Mutations in a nanobody against a Trametes Dopey N-terminal domain-containing protein

The target is a Dopey N-terminal domain-containing protein from Trametes.

Target sequence: MALPTSDNNWEYVRASAAAALSEVYPRKRVEKALDFVQLVRRQLAGRPAAYDHFFKALKLYEEGRVELVDVLLQLMILCASTPKLLQELNYFLPQGYSYQTSFGMPQNVELITPMGTVPHTSVATAQ

Starting nanobody, numbered sequentially along the chain: QVQLVESVGGLVQPGDSLRLSCAASGPTFNLYELAWFRQVPGKEREFVSHIDNEGDPDYADSVEGRFTISRDSAKRTVYLQMNTLAPEDTAAYYCAAPNPLSVLRLSPNAIASWGQGTLVTVSS

Structure prediction before any mutation:
């Protein structure tokens, strides 16, 4: 199912997705996912390349071509200027994974994993 | 791959209770949320219950108030307590581990792992 690229298609996509996905996903998870996708659309509206890269990274993970931690690090770089997206993504992360921001300092985002914490500065300098 | 193993189901009488468990094993433990589905032969699989990453439960309308889902993270196990069972609850019950993040693509590849299923029969 293709994700929407314009506002006038979102209500159609949302209705179709809710019907189809509720047979395979729990209802609450579907509703939160649709709200999150709308947030991504709004937050990345001025950055269409970033929007495309966001969902391509998720596709690679779904296809098994990258590991969970790798996709979460890619998203941390991509969303460094939109830390609200990272905070809202936490609902969907498995146990032991979360994004945290230092109090009052959004540039200090870090990824917590079961094997340790990765600060954004480590990932940014590797690029 | 996470492997999911349901407990043995059973044959019970109307009004009885039964507790199912789903234990996760494998090289990666991301057992944070888990769902139960059931299937009556000849019908589509239907949602029963889900416990999310915050520990919040959700239930299908047909089981709310009678079924309770819970999680023991130390044992890597999720439970479904089924009370006041009725013949309509007869089905194969499956636990399922959602694929993390796949739902954000609105993808039909929603479930990373399914259990093999366990039969619960409530006599009529």
């Amino acid at each position: 199912m293709a994700l929407p690229t314009s506002d006038n298609n979102w209500e159609y996509v949302r209705a179709s997705a809710a019907a189809a996905l509720s047979e395979v996903y729990p209802r609450k998870r579907v509703e939160k996912a649709l709200d999150f996708v709308q947030l991504v659309r709004r937050q990345l509206a001025g950055r269409p390349a970033a929007y495309d890269h966001f969902f391509k990274a998720l596709k690679l993970y779904e296809e098994g071509r990258v590991e969970l931690v790798d996709v979460l690090l890619q998203l941390m770089i991509l969303c460094a200027s939109t830390p609200k997206l990272l905070q809202e993504l936490n609902y969907f992360l498995p146990q032991g994974y979360s994004y945290q921001t230092s109090f009052g300092m959004p540039q200090n985002v870090e990824l917590i994993t079961p094997m340790g914490t990765v600060p954004h500065t480590s990932v940014a300098t590797a690029q | 791959q996470v492997q999911l193993v349901e407990s043995v189901g059973g044959l019970v009488q109307p009004g009885d209770s039964l507790r199912l468990s789903c234990a996760a094993s494998g090289p990666t433990f991301n057992l944070y949320e888990l769902a139960w589905f059931r299937q009556v032969p000849g019908k589509e699989r239907e949602f029963v219950s889900h416990i999310d990453n915050e520990g919040d439960p959700d239930y299908a309308d047909s089981v709310e108030g009678r079924f309770t889902i819970s999680r023991d993270s130390a044992k890597r196990t999720v439970y479904l307590q089924m009370n006041t069972l009725a013949p309509e609850d007869t089905a194969a019950y499956y636990c399922a581990a959602p694929n993390p993040l796949s739902v954000l693509r609105l993808s039909p590849n929603a479930i990373a792992s399914w259990g093999q299923g366990t039969l619960v029969t409530v006599s009529s």

All structures and effects on binding described here are computed predictions, not laboratory measurements.

The first candidate carries D52L and P57T in CDR2, is predicted to bind more tightly than the starting nanobody, and becomes the running best. Binder D52 forms a salt bridge with target K28 and a hydrogen bond to target Y91, whereas leucine only grazes target R29 and Y91. Position 57 has no stable contact as either residue. Binder P100 gains a backbone hydrogen bond to target R29, but the contacts do not clearly explain the improvement.

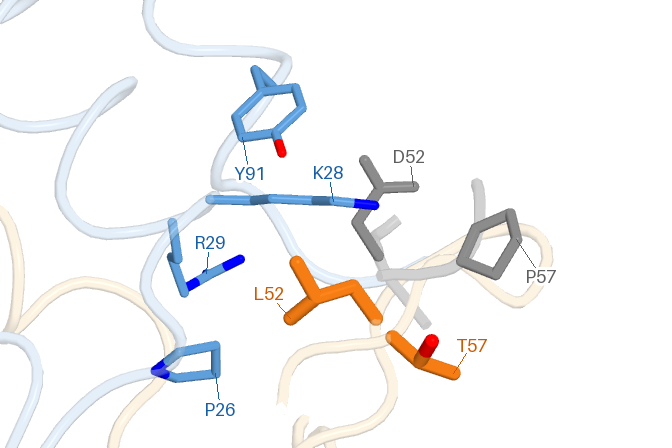
D52L and P57T near target K28, R29 and Y91, with old side chains in gray, new ones in orange and target residues in blue. These views use one predicted model apiece and draw its polar contacts as dashes; only those that persist from model to model count as bonds in the text.

Combining L31G in CDR1 with P100V in CDR3 leaves predicted binding about the same, and neither is kept. Glycine gives up the leucine's contact with target Y97. Valine does what proline did, resting against target P94 and making a backbone hydrogen bond to target R29.

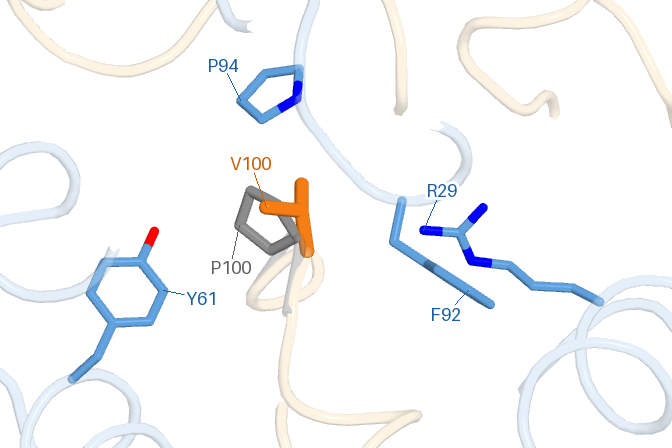
P100V with target R29, Y61, F92 and P94.

With R105W and A110L in CDR3, the nanobody is predicted to bind far more weakly, and the pair is dropped. In the running best, binder R105 lies along target L58 and K59 and forms a salt bridge with E62, while binder A110 touches target Y25. The candidate cannot be placed reliably on the target. Tryptophan cannot supply the arginine's charge, a plausible cause, although the larger residue at 110 may also contribute.

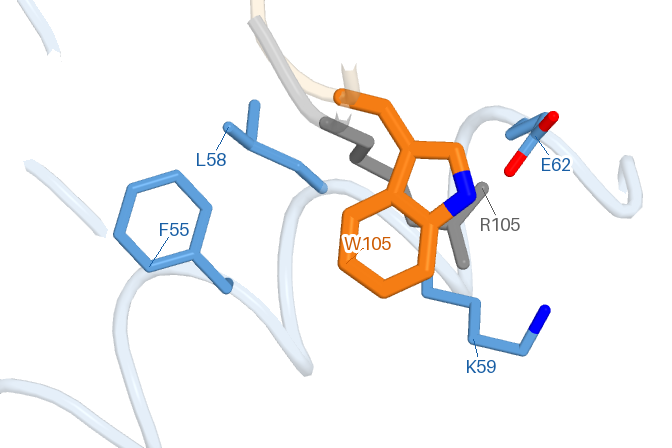
R105W with target F55, L58, K59 and E62.

The CDR2 mutations E54P and D58Y make no appreciable difference to predicted binding, so the running best stands. Position 54 stays clear of the target. Binder D58 only brushes target P26 and K28, whereas tyrosine lies against both and hydrogen-bonds to target Y91. Additional contacts evidently do not guarantee a better prediction.

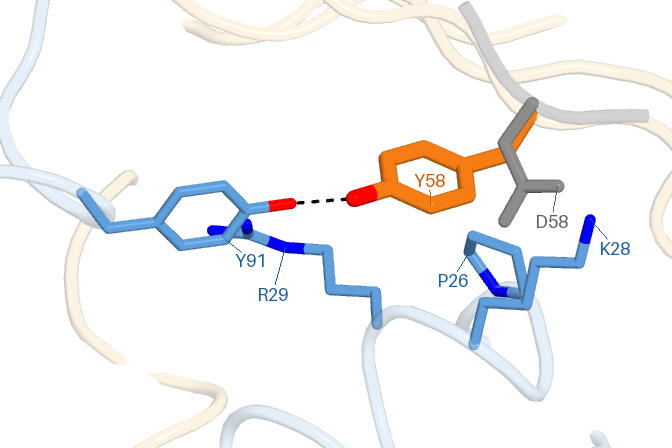
D58Y with target P26, K28, R29 and Y91, the old binder overlaid on the new pose.

A candidate with the reversion L52D and with A110G is predicted to bind about as tightly as the running best and is not retained. The restored aspartate only grazes target Y91 and does not recover its salt bridge. Glycine 110 exchanges the alanine's packing against target Y25 for a backbone hydrogen bond. This suggests that position 52 contributes little in this background.

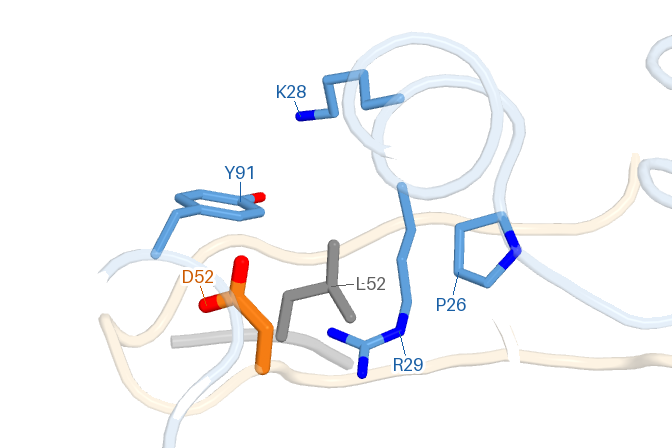
L52D with target P26, K28, R29 and Y91.

L101R and V103T, both in CDR3, give a candidate predicted to bind far more weakly, which is set aside. Binder L101 normally sits among target L58, Y61, L68 and F92, and binder V103 among target Y25, R29, A33 and F92. No dependable pose emerges for the candidate. Placing a charge and a hydroxyl in these largely hydrophobic surroundings is probably costly, though the two effects cannot be separated.

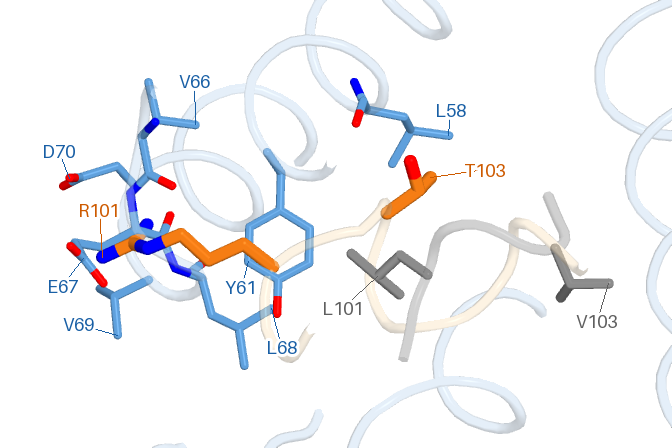
L101R and V103T near target L58, Y61 and L68, the variant overlaid on the earlier design's pose.

Pairing N53S in CDR2 with L101P is predicted to weaken binding greatly, and the running best is unchanged. The model is again unsure where the nanobody sits. Binder N53 has only marginal contact with target Y91 and L93, so suspicion falls on position 101, where proline shortens the side chain and constrains the loop's backbone.

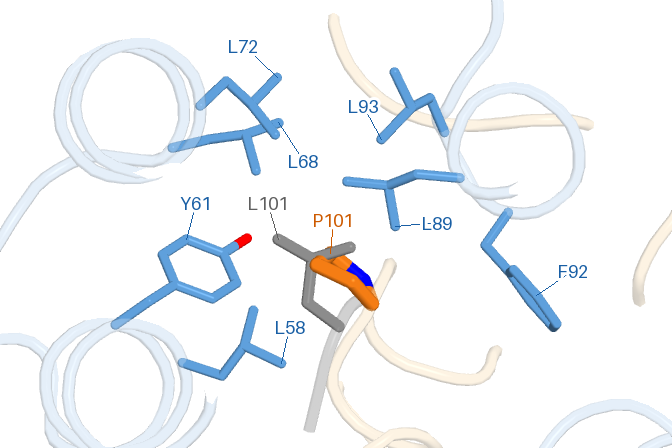
L101P with target L58, Y61, L68 and F92.

The CDR3 pair N99G and L101V is predicted to bind far more weakly and is discarded. Binder N99 merely skims target Y61 and E62, and the candidate has no trustworthy pose. Valine is hydrophobic but shorter than leucine, and glycine may loosen the loop. Although each comes with a second mutation, the arginine, proline and valine results together suggest that this pocket needs both leucine's reach and its nonpolar character.

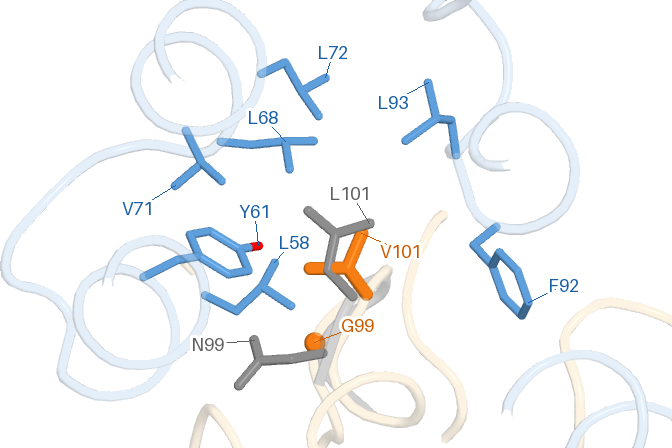
L101V and N99G near target L58, Y61, L68 and F92.

Introducing L31P and L106P yields a nanobody predicted to bind more weakly, and neither proline is kept. Binder L31 contacts target Y97, and binder L106 in CDR3 fits against the helical target residues L21, L34 and V37. The candidate's placement is uncertain. Either proline could remove hydrophobic packing or distort its loop.

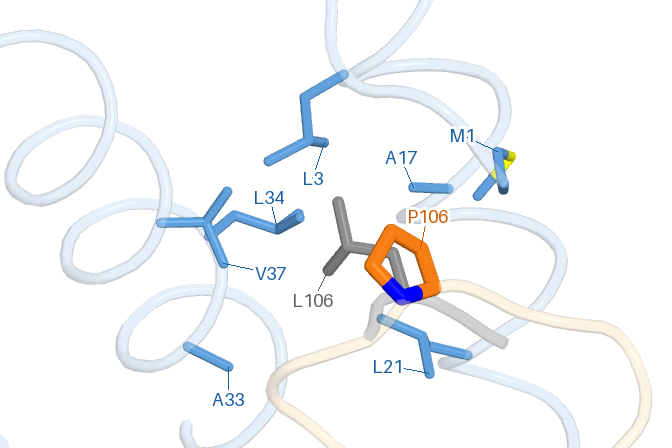
L106P with target A17, L21, L34 and V37.

E54P together with P100V is predicted to bind far more tightly and becomes the running best. Proline 54 lightly touches target Q95, where glutamate had no stable contact. Valine 100 stays against target P94, but its backbone hydrogen bond goes to target Y61 instead of R29. Binder L52 now reaches target F92, while binder N53 meets target P94 and hydrogen-bonds to the backbone of Q95. Each mutation appeared earlier in a neutral pair, so the gain may depend on their combination, perhaps by settling CDR2 against this target loop.

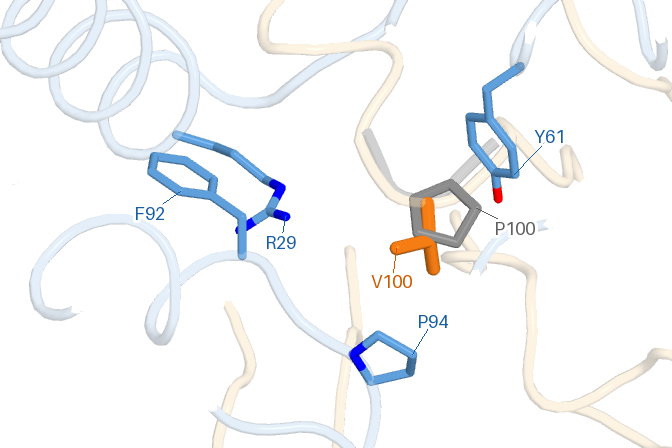
P100V with target R29, Y61, F92 and P94.

The candidate with E33L in CDR1 and P108S in CDR3 is predicted to bind more weakly and is not carried forward. Leucine still touches target R29 but cannot form the glutamate's salt bridge, and binder L52 loses target F92. Position 108 is peripheral as either residue. The missing charge pair is a likely cause, although removing the proline may also matter.

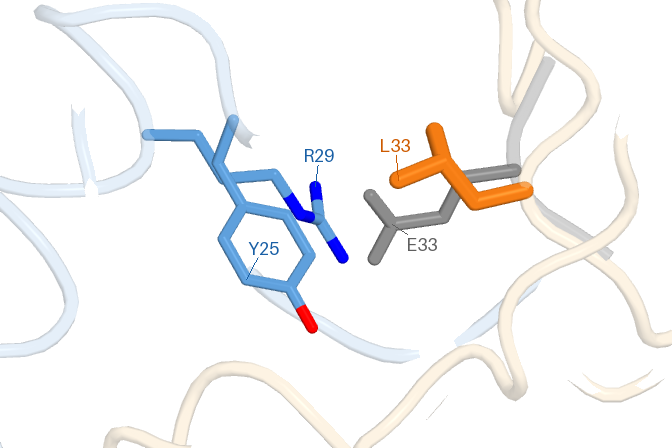
E33L with target Y25 and R29.

For N109A and I111Y in CDR3, the prediction is much weaker binding, and the running best holds. Neither original residue has a stable target contact. Alanine grazes target E62 and tyrosine leans on target V24, but binder L31 loses target L68, binder L52 loses target F92, and binder N53 loses its hydrogen bond to target Q95. The bulky ring may gain its contact at the expense of the fit elsewhere.

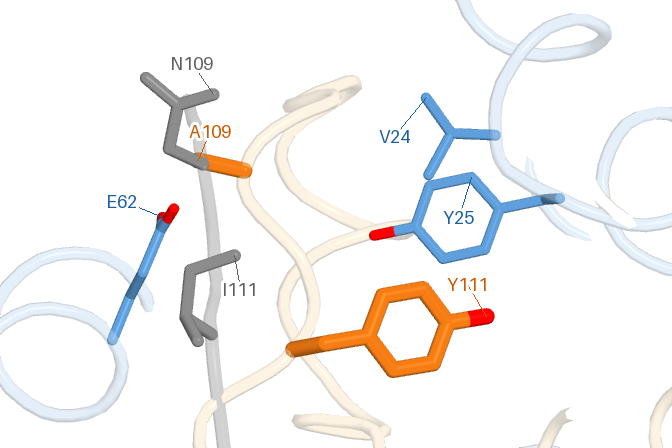
I111Y and N109A with target V24, Y25 and E62, the old binder overlaid on the new pose.

N30M in CDR1 with V100Y is predicted to bind far more weakly and is rejected. Methionine loses the asparagine's faint contact with target P94. Tyrosine 100 still meets P94, but its backbone hydrogen bond switches from target Y61 to R29. The pose shifts, separating binder L31, F37 and L52 from target L68, V24 and F92, respectively. Tyrosine may be too large for a site that accommodates proline or valine.

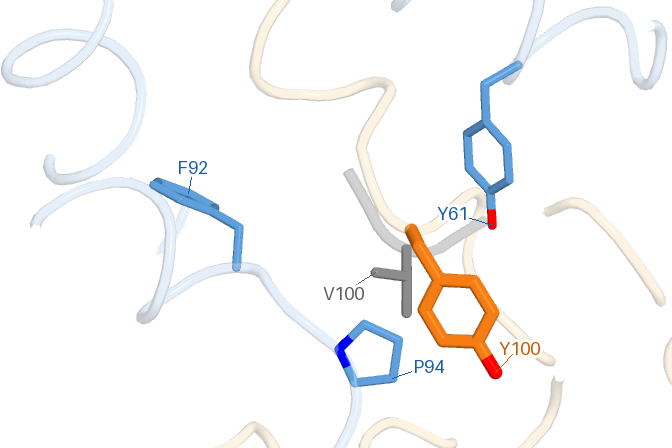
V100Y with target Y61, F92 and P94.

With D56N in CDR2 and A110V, the candidate is predicted to bind more tightly and takes over as the running best. Binder D56 only brushes target Y91, whereas asparagine lies against it and hydrogen-bonds to its backbone, plausibly because an amide can donate a hydrogen bond and a carboxylate cannot. Valine 110 covers the hydrophobic helical patch of target A20, L21 and V24, where alanine had only skimmed E62. Binder L52 also extends to target L93 and P94, although binder N53 loses its hydrogen bond to target Q95. Either mutation could account for the gain.

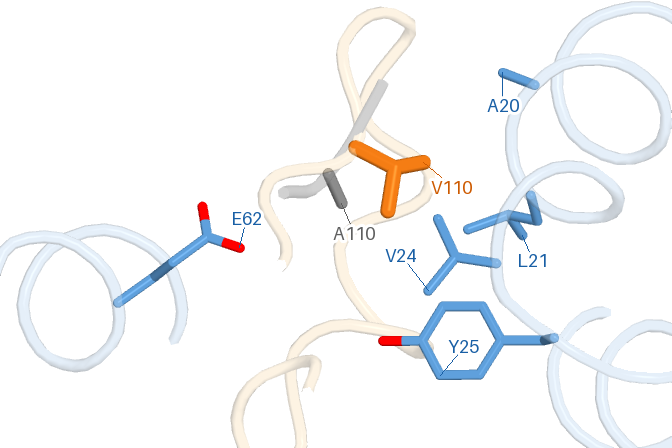
A110V with target A20, L21, V24, Y25 and E62.

Shortening CDR2 side chains with L52A and N53G gives a nanobody predicted to bind far more weakly, which is not kept. Alanine loses the leucine's packing against target F92, L93 and P94 and only grazes R29 and Y91. Glycine 53 forms a backbone hydrogen bond with target Q95, but binder N56 loses its bond to target Y91. Position 52 now appears to be an important support for CDR2.

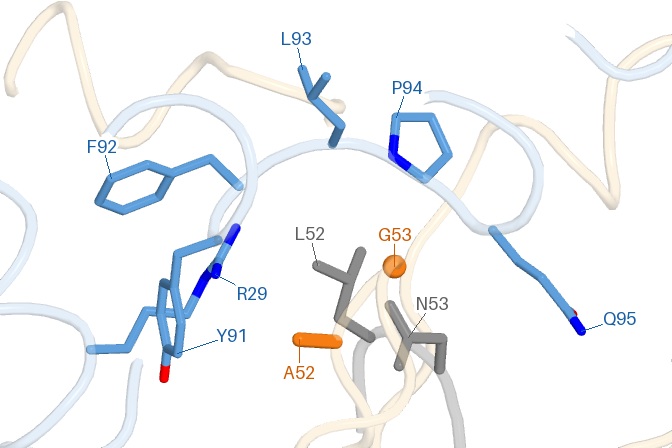
L52A and N53G with target Y91, F92, L93, P94 and Q95.

L52M with S102T in CDR3 is predicted to bind much more weakly, leaving the running best in place. Methionine retains target F92 and P94 but not L93, and binder N56 comes away from target Y91. Threonine 102 rests against target Y61 and E62 without the serine's hydrogen bond to E62. Both substitutions are conservative, yet either may disturb a close fit.

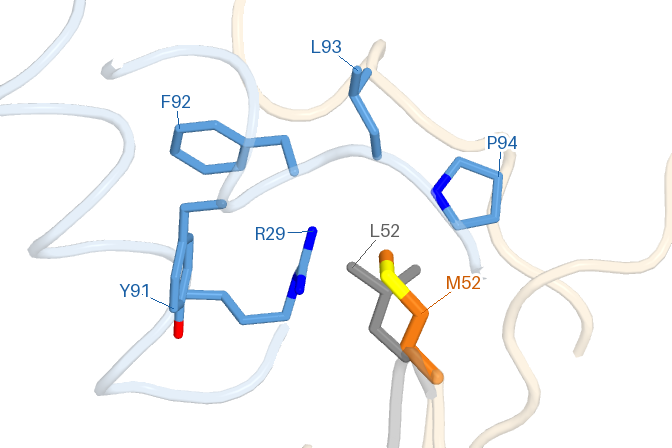
L52M with target Y91, F92, L93 and P94.

The CDR1 mutations T28N and L31G are predicted to make binding tighter, and this candidate becomes the running best. Asparagine 28 just reaches target E67, where threonine had no stable contact. Glycine 31 gives up packing against target L68 and makes a backbone hydrogen bond to target Y61, while binder V100 loses its bond to that residue. Removing the side chain may let the backbone approach, but L31G was also part of an earlier neutral pair, so any benefit seems to depend on context.

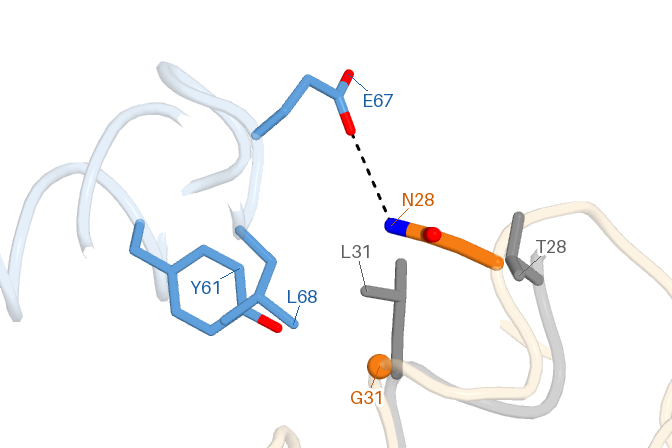
L31G and T28N with target Y61, E67 and L68.

A candidate bearing L52I and P54S is predicted to bind far more weakly and is not adopted. Isoleucine loses target F92, L93 and P94 and only brushes R29, while serine loses the proline's contact with target Q95. Binder N53 and N56 both lose their hydrogen bonds to the target backbone. Branching nearer the backbone at 52, greater flexibility at 54, or both may unseat CDR2.

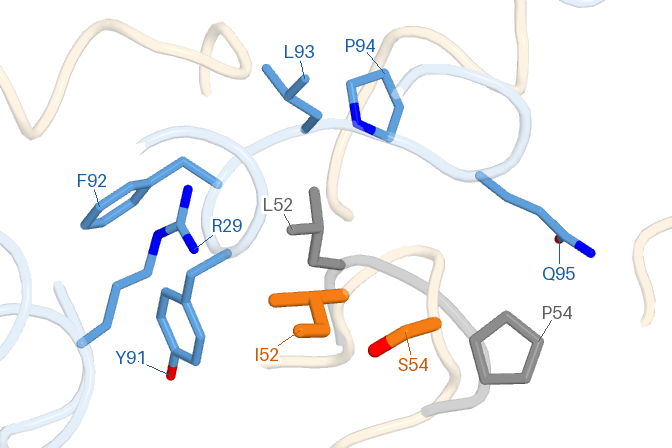
L52I and P54S with target R29, F92, L93, P94 and Q95.

The best design overall carries T28N, L31G, D52L, E54P, D56N, P57T, P100V and A110V. It has a confidently modelled interface and is predicted to bind far more tightly than the starting nanobody.

Final sequence: QVQLVESVGGLVQPGDSLRLSCAASGPNFNGYELAWFRQVPGKEREFVSHILNPGNTDYADSVEGRFTISRDSAKRTVYLQMNTLAPEDTAAYYCAAPNVLSVLRLSPNVIASWGQGTLVTVSS

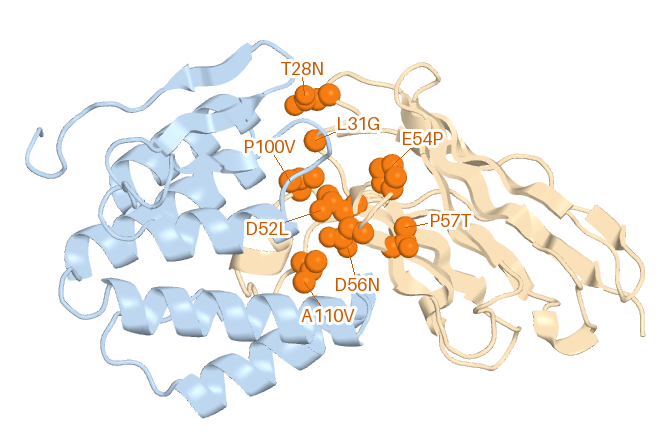
The final complex, with the target in pale blue, the binder in pale orange and side chains that differ from the start as orange spheres.

The predictions favor a hydrophobic CDR3 fitted against the target's helices, although paired mutations leave individual contributions uncertain. Binder L101 meets target L58, Y61 and L68, binder V103 and L104 share target A33 and F92, and binder L106 reaches target W10, A17, L34 and V37. Valine suits binder position 100, beside target P94, and position 110, over target A20, L21 and V24. Around this core, the favored designs keep binder E33 paired with target R29, and binder R105 and S102 bonded to target E62. Along the target stretch from Y91 to Q95, the predictions favor leucine at binder position 52, proline at 54, and asparagines at 53 and 56 that bond to the target backbone. Glycine fits binder position 31 in this setting. They disfavor candidates that replace L101, put proline at 106, remove the charge at 33 or 105, add aromatic bulk at 100 or 111, or exchange L52 for even a similar residue once CDR2 is seated.